A minibinder for a rhamnogalacturonan lyase domain-containing protein

The starting design was a helical minibinder of 76 residues with no well-defined modelled position on its target, a rhamnogalacturonan lyase domain-containing protein from Hymenobacter coccineus. All structures and binding changes described here came from computational prediction, and none was measured in a laboratory.

Target sequence, possibly a single domain of the protein: MPTLVLWLFWLLSGCHGLQAPSATAQAGGHLRALGDSRVLSFRRTAVMDTVTAILEGKAVNLCDQHPSPVTVQLVSATASYQAVAAPAGTFRFFHIPAGNYALTATHPACRPLAPSPIKLGSGDIADVKLGMRCR

Starting design: HHAREIRIIRRMIQALENYINSMPTEDIFHTEEQEQQEIQRGQGEEGRRRRQRMQRYRIMLDRILMMLYRMLEALQ

The two are predicted to dock like this:
Amino acid sequence: MPTLVLWLFWLLSGCHGLQAPSATAQAGGHLRALGDSRVLSFRRTAVMDTVTAILEGKAVNLCDQHPSPVTVQLVSATASYQAVAAPAGTFRFFHIPAGNYALTATHPACRPLAPSPIKLGSGDIADVKLGMRCR
Amino acid sequence: HHAREIRIIRRMIQALENYINSMPTEDIFHTEEQEQQEIQRGQGEEGRRRRQRMQRYRIMLDRILMMLYRMLEALQ
Repeated sequence: MPTLVLWLFWLLSGCHGLQAPSATAQAGGHLRALGDSRVLSFRRTAVMDTVTAILEGKAVNLCDQHPSPVTVQLVSATASYQAVAAPAGTFRFFHIPAGNYALTATHPACRPLAPSPIKLGSGDIADVKLGMRCR
Repeated sequence: HHAREIRIIRRMIQALENYINSMPTEDIFHTEEQEQQEIQRGQGEEGRRRRQRMQRYRIMLDRILMMLYRMLEALQ
């Protein structure tokens, strides 16, 4: 049951210091240090009268904002869902039960996204933007 | 006994998912640079209206998809 791990990673991925602090390898006035792979934004764009939810997303390379075609997983205590991003970096999960999930993303050329907590309510239509630290 | 209805609904779901997957996502993932370019070209209001229309259309398609899944679940 990965619930405790989800809480720890939620705090790390949502840390306000990630917006301001440069990575430790970046010093001086360049506050746009790339940092690690992370969730850039998550928002609920609509709530519908349905039991399940839809999560739509896009992943980009943190260096140049170009698409990052990652493999994405949503993992809960009872289920795991996977989507492979299109060349445009976009991915969708169309029929997801409500619940608390860990979002992960991988690509061979990139640092993997640490499990990031995502809560989907019944009928949610939500979107998420991922920034990937790639070579 | 709803085998035919289930097959039809599954085909509709697959076709709709394929269509939604082919749609551009700039309406929900536009960048600050893209928005600034539209403003500089005098098209800031038009760009915002276009994004709103695409968002409403996408939500409508997502609603239809959710209804198809509900119908499928009711038949099983």

Each variant carried one edit to the binder and was compared with the best design so far.

1. The edit p.Glu73Arg reversed a charge in the binder's third helix, where the glutamate had no contacts that could be reliably assigned. The variant ranked worse, and the starting design was kept. Neither had a dependable position on the target, so the difference had no structural explanation.

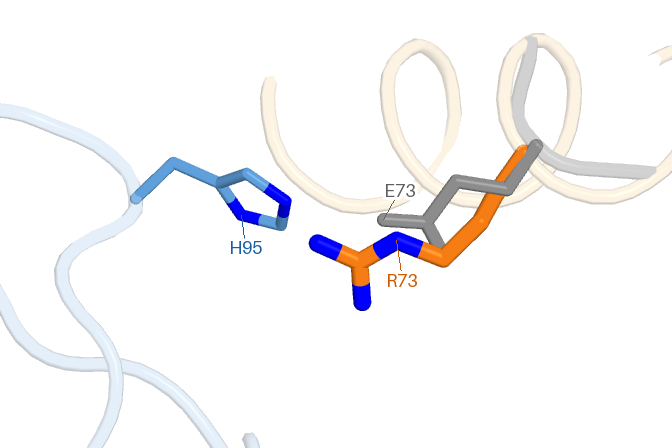
The p.Glu73Arg site and target His95, with the old binder laid onto the new pose, the old side chain in gray, the new one in orange and target residues in blue. Dashes in these pictures mark polar contacts in a single prediction; only those that persist from model to model count as bonds in the text.

2. Also in the third helix, p.Asp62Glu lengthened an acidic side chain that likewise had no assignable partners. Predicted binding was improved, and this became the best design so far. The binder now took up a defined position, with Glu62 against the target's strand residues Ile54 and Ile125. The extra methylene may have helped it reach this hydrophobic patch, although it also lay near the like charge of target Glu56.

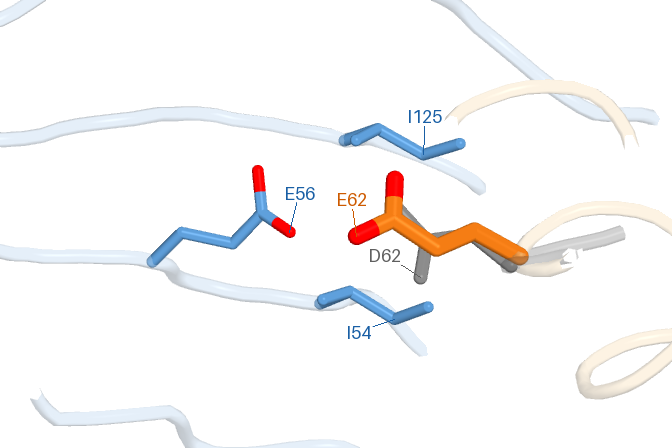
The p.Asp62Glu edit with target Ile54, Glu56 and Ile125.

3. The edit p.Phe29Trp enlarged an aromatic residue in a binder loop that rested on target Gly57, Lys58, Asp127 and Val128. The predicted effect was strongly negative, and phenylalanine stayed. The complex could no longer be modelled with confidence, possibly because the larger indole ring did not fit against these strands.

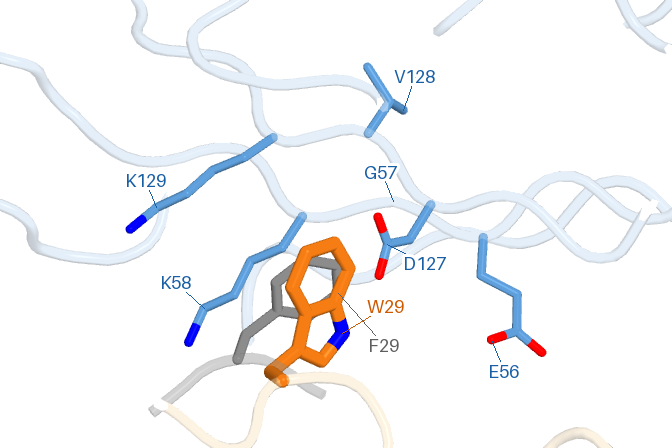
The p.Phe29Trp edit with target Glu56, Gly57, Lys58, Asp127, Val128 and Lys129.

4. In the third helix, p.Met66Tyr replaced a flexible side chain that touched target Met48, Thr50, Ala53, Ile54, Gly123 and Ile125. The variant was predicted to bind more tightly and was carried forward. Tyr66 lay against target Thr50 and His95 and made a hydrogen bond to the backbone of Val51, in a target loop, while binder Glu62 gained contact with target Met48. A directional bond to the main chain may have been worth more than the methionine's broader packing.

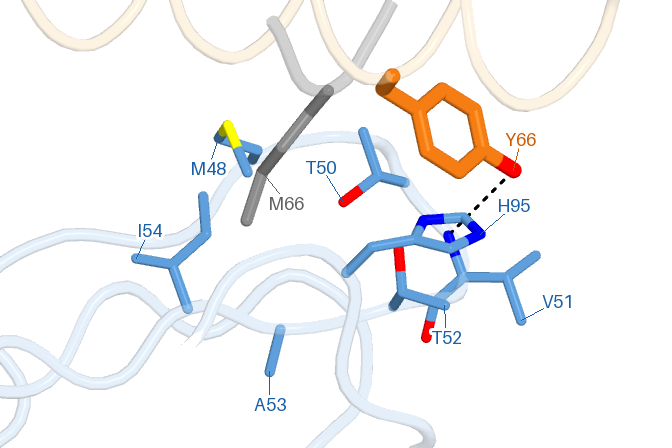
The p.Met66Tyr edit with target Met48, Thr50, Val51, Thr52, Ala53, Ile54 and His95.

5. The edit p.Glu17Gln exchanged an acid for an amide in the first helix, at a residue that leaned on target Phe94. It was predicted to diminish binding greatly and was set aside. No reliable placement remained. Glutamine is almost the same size as glutamate, so the packing on Phe94 did not account for the result.

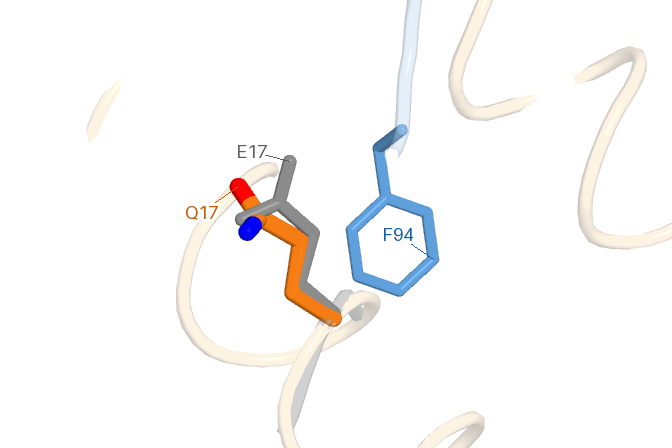
The p.Glu17Gln edit and target Phe94, with the variant superimposed on the earlier design's pose.

6. With p.Arg58Trp, an aromatic ring replaced a third-helix arginine whose positive charge lay close to that of target Arg92. The variant ranked far worse and was dropped. Its position on the target became uncertain. Any relief of repulsion may have been outweighed by putting a rigid, bulky group into a charged region.

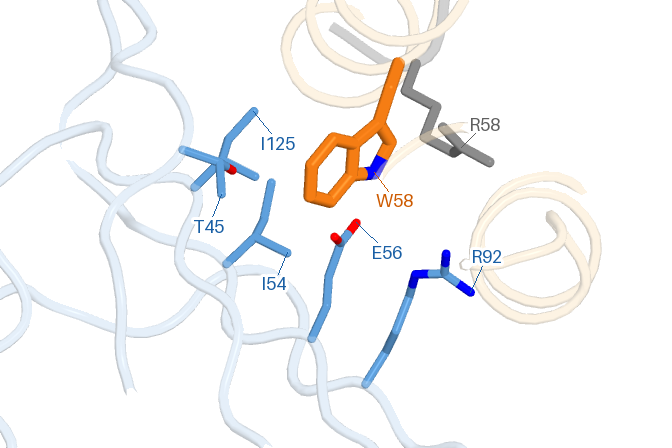
The p.Arg58Trp edit and target Thr45, Ile54, Glu56, Arg92 and Ile125, with the variant superimposed on the earlier design's pose.

7. The edit p.Glu17Ala cut the first-helix side chain that met target Phe94 down to a methyl group. Predicted binding was sharply reduced, so Glu17 remained. The variant had no settled position. Lost packing could have contributed, but could not explain why the full-length glutamine had also fared badly.

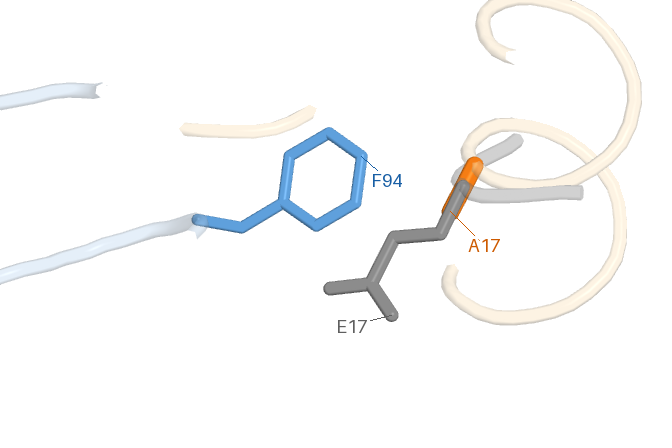
The p.Glu17Ala edit and target Phe94, with the variant placed in the earlier design's pose.

8. The edit p.Glu62Lys reversed the charge of the third-helix residue that touched target Met48 and Ile54 and sat near Glu56. The variant was predicted to bind much more weakly and was not kept. Its placement was unreliable, even though lysine might have paired with Glu56. Length alone was apparently insufficient here, and the added positive charge may have been unwelcome near binder Arg58 and target Arg92.

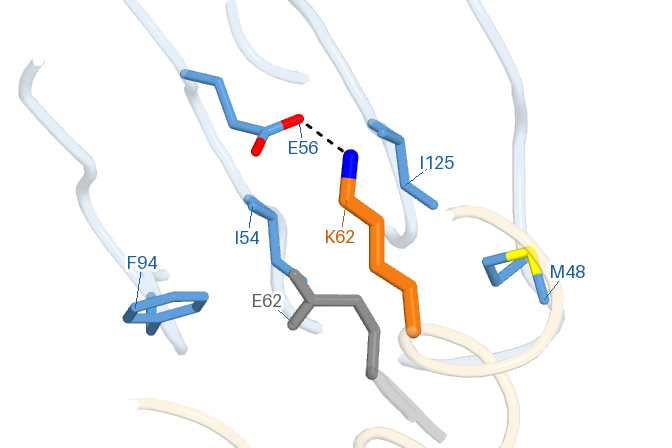
The p.Glu62Lys edit with target Met48, Ile54, Glu56, Phe94 and Ile125.

9. In the first helix, p.Glu17Lys put a long basic side chain in place of the glutamate beside target Phe94. The predicted effect was strongly negative, and the edit was discarded. The binder again lacked a defined position. The substitutions tried here had all removed a negative charge, but Glu17 had no modelled salt bridge to explain a need for one.

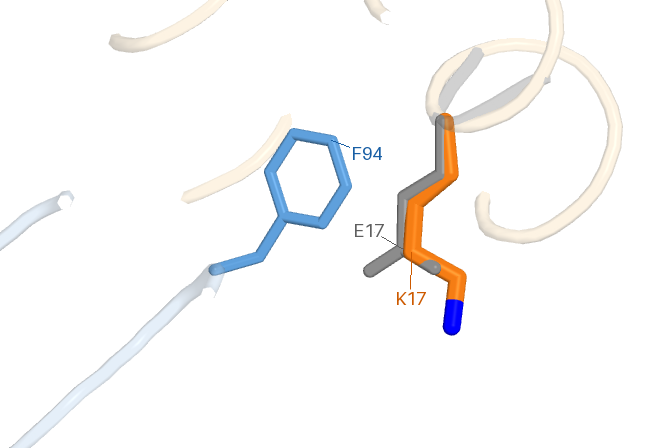
The p.Glu17Lys edit and target Phe94, with the variant overlaid on the earlier design's pose.

10. The edit p.Asn21Gln lengthened a first-helix amide that formed a hydrogen bond with target Arg92 and touched Phe94. The variant ranked worse, and asparagine was retained. Gln21 lay against Arg92 but had neither the hydrogen bond nor the Phe94 contact. The shorter side chain probably held its amide at a better distance from this strand surface.

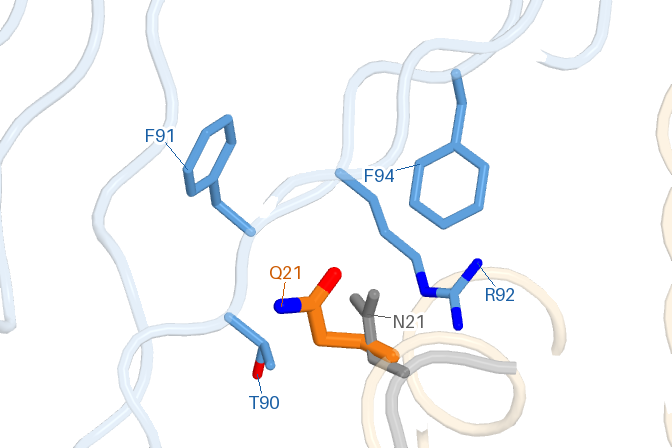
The p.Asn21Gln edit with target Thr90, Phe91, Arg92 and Phe94.

11. The edit p.Tyr66Phe removed the hydroxyl from the third-helix tyrosine that rested on target Thr50 and His95 and bonded to the Val51 backbone. Predicted binding was greatly reduced, and Tyr66 stayed. The complex lost its defined arrangement. Since only the hydroxyl differed, the result suggested that tyrosine's advantage lay in its hydrogen bond, which an aromatic ring alone could not supply.

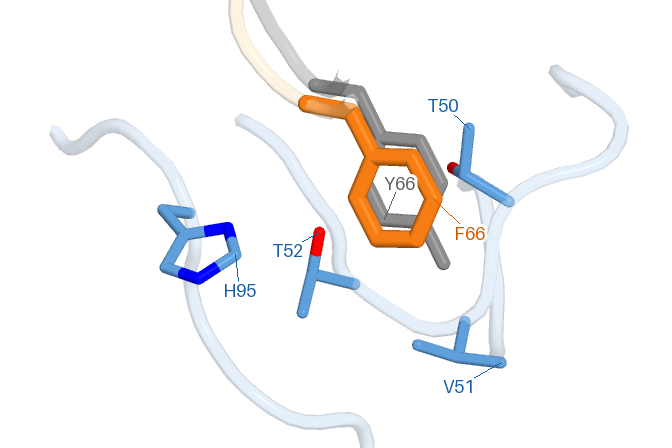
The p.Tyr66Phe edit with target Thr50, Val51, Thr52 and His95.

12. With p.Glu17Gly, the first-helix side chain against target Phe94 was removed entirely. This was predicted to diminish binding severely and was not adopted. No dependable placement emerged. Glycine tends to destabilize helices, but helix-friendly replacements had also ranked far worse, so this design may simply have been easy to dislodge.

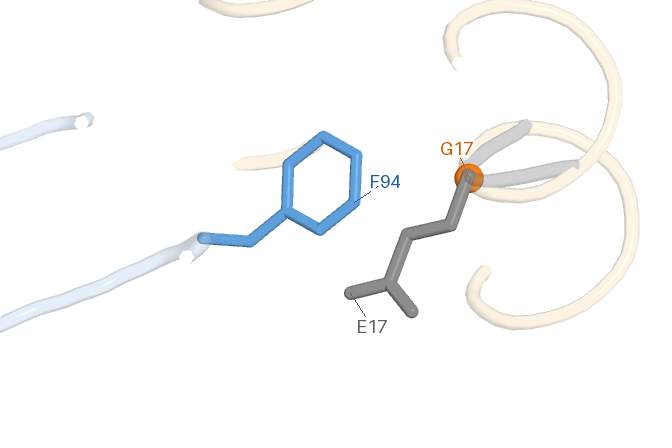
The p.Glu17Gly edit and target Phe94, with the variant superimposed on the earlier design's pose.

13. The edit p.Arg63Leu placed a hydrophobic residue in the third helix, where arginine only grazed target Met48 and Asp49. The variant ranked far worse, and arginine was kept. The binding arrangement became uncertain. Such light contacts did not explain so large a change, though a longer-range attraction to Asp49 may have been lost.

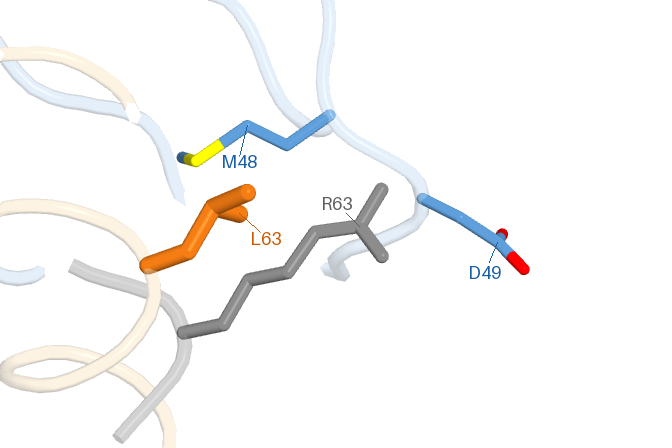
The p.Arg63Leu edit with target Met48 and Asp49.

14. In the first helix, p.Ile20Asn made polar a residue that packed against target Arg92 and Phe94 and took part in a backbone hydrogen bond with Arg92. The variant was predicted to bind far more weakly and was set aside. It could not be placed reliably. Asparagine probably made a poor substitute for a branched hydrocarbon against the phenyl ring and the aliphatic stem of the arginine.

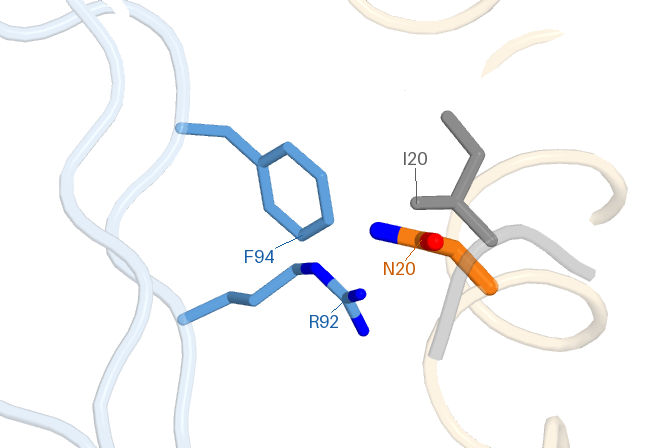
The p.Ile20Asn edit and target Arg92 and Phe94, with the variant overlaid on the earlier design's pose.

15. The edit p.Glu62Tyr introduced a neutral aromatic residue where the third-helix glutamate touched target Met48 and Ile54, close to the like charge of Glu56. It was predicted to boost binding greatly, and the variant became the best design so far. Tyr62 packed against target Met48, Ile54, Glu56, Phe94 and Ile125 and formed hydrogen bonds with Glu56 and Arg92. Tyrosine probably suited both parts of this site better than the charged residues had. Its ring covered the hydrophobic patch, while its hydroxyl, able to donate and accept hydrogen bonds, matched the charged rim.

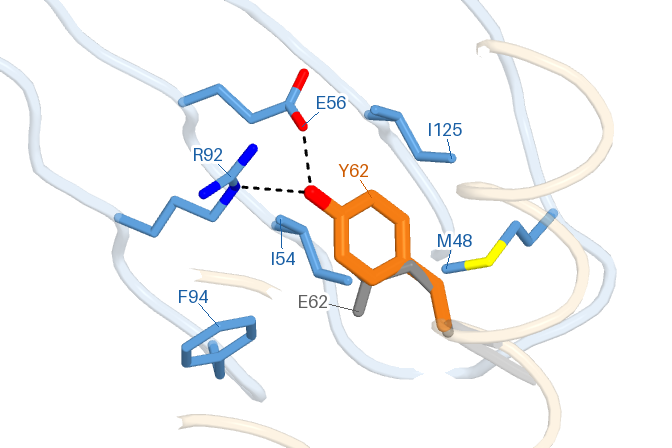
The p.Glu62Tyr edit with target Met48, Ile54, Glu56, Arg92, Phe94 and Ile125.

16. Further along the third helix, p.Tyr69Gln replaced a ring that lay against target His95. Predicted binding was reduced, and Tyr69 was retained. Gln69 still touched His95, and binder Leu65 gained contact with it, but binder Tyr66 lost its own. The aromatic residue may have offered the histidine a better surface and helped keep the neighboring side chains in place.

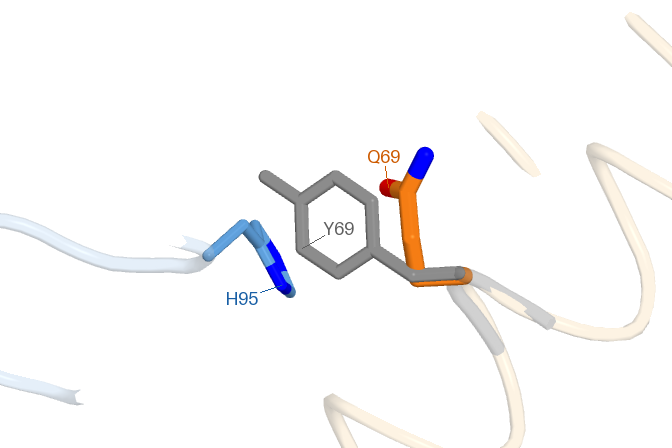
The p.Tyr69Gln edit with target His95.

17. The edit p.Glu17Gln was tried again, now in the design carrying Tyr62, where the first-helix glutamate still rested on target Phe94. Predicted binding was essentially unchanged, and the best design so far kept Glu17. Gln17 preserved the Phe94 contact. The same edit had been very costly before, which suggested that Tyr62 had made the modelled interface more tolerant and that the negative charge was not itself essential.

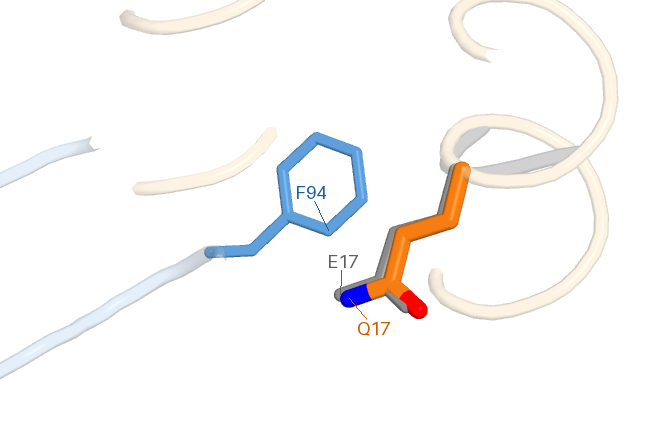
The p.Glu17Gln edit with target Phe94.

18. In the binder loop, p.Ile28Met replaced a branched residue that touched target Asp127 and shared a backbone hydrogen bond with Arg43. The variant ranked about the same and was not carried forward. Met28 lay against target Glu56 and Arg92 instead. The loop appeared able to trade one set of contacts for another with little net effect.

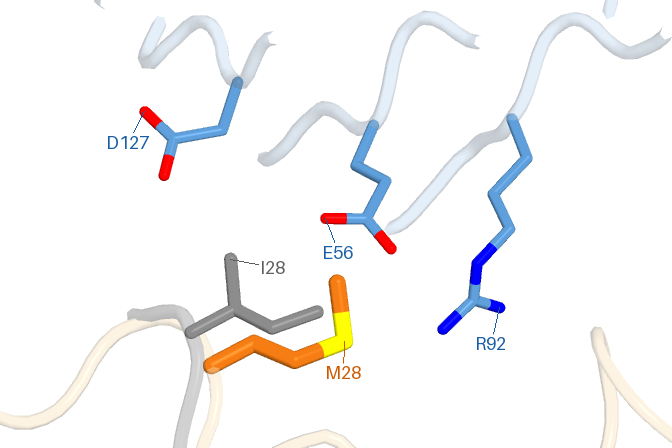
The p.Ile28Met edit with target Glu56, Arg92 and Asp127.

19. The edit p.Phe29Gly removed the loop side chain that covered target Glu56, Gly57, Lys58 and Asp127. The predicted effect was neutral, and phenylalanine stayed. Gly29 made a backbone hydrogen bond with Asp127, while binder Ile28 left target Arg43 and Asp127 for Glu56, Gly57 and Thr90. This rearrangement probably compensated for the missing ring. The earlier tryptophan variant had lacked Tyr62 and Tyr66, so the two results did not establish a size rule.

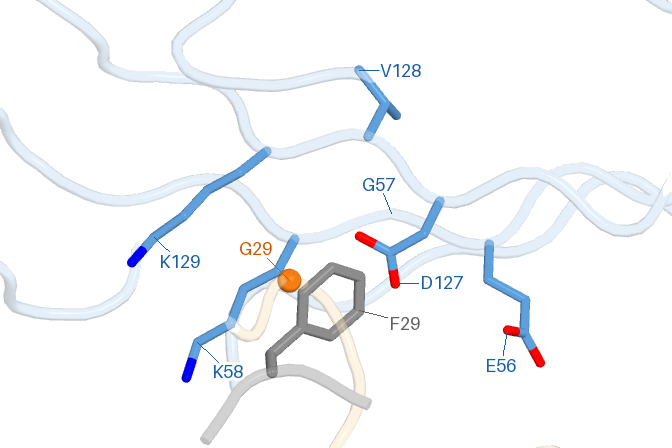
The p.Phe29Gly edit with target Glu56, Gly57, Lys58, Asp127, Val128 and Lys129.

The best design overall was variant 15, which differed from the start by p.Asp62Tyr, reached by way of glutamate, and p.Met66Tyr. It ranked far better than the starting design, and its interface was predicted with confidence.

Final design: HHAREIRIIRRMIQALENYINSMPTEDIFHTEEQEQQEIQRGQGEEGRRRRQRMQRYRIMLYRILYMLYRMLEALQ

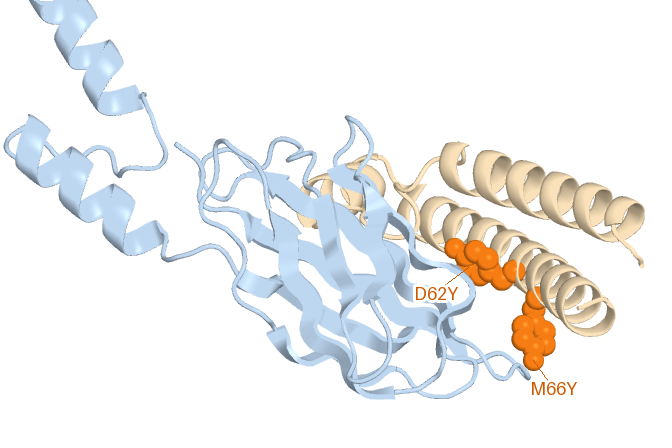
The whole final complex, with the target in pale blue, the binder in pale orange and the side chains that differ from the start as orange spheres.

On this target, the predictions favored above all a pair of tyrosines one turn apart in the binder's third helix. Position 62 called for a ring to cover the target's hydrophobic patch of Met48, Ile54, Phe94 and Ile125, with a hydroxyl for Glu56 and Arg92. Position 66 called for a hydroxyl that could reach the backbone of target Val51. Around them, binder Tyr69 was preferred to glutamine against target His95, and binder Arg58 formed a salt bridge with target Glu56 in the final model. Binder Ile59 and Leu65 added hydrophobic contacts but were not varied.

In the first helix, the predictions favored hydrophobic Ile20 against target Arg92 and Phe94, and the short amide of Asn21 beside Phe94. Binder position 17 accepted glutamine once Tyr62 was present, and loop positions 28 and 29 then accepted methionine and glycine, respectively, without predicted gain.

The predictions argued against a charged residue at binder position 62, loss of the hydroxyl at 66, asparagine at 20, tryptophan at 29 or 58, leucine at 63 and, with less structural support, arginine at 73. These penalties were seen before Tyr62 was introduced, and position 17 showed how much a predicted penalty could depend on the rest of the interface.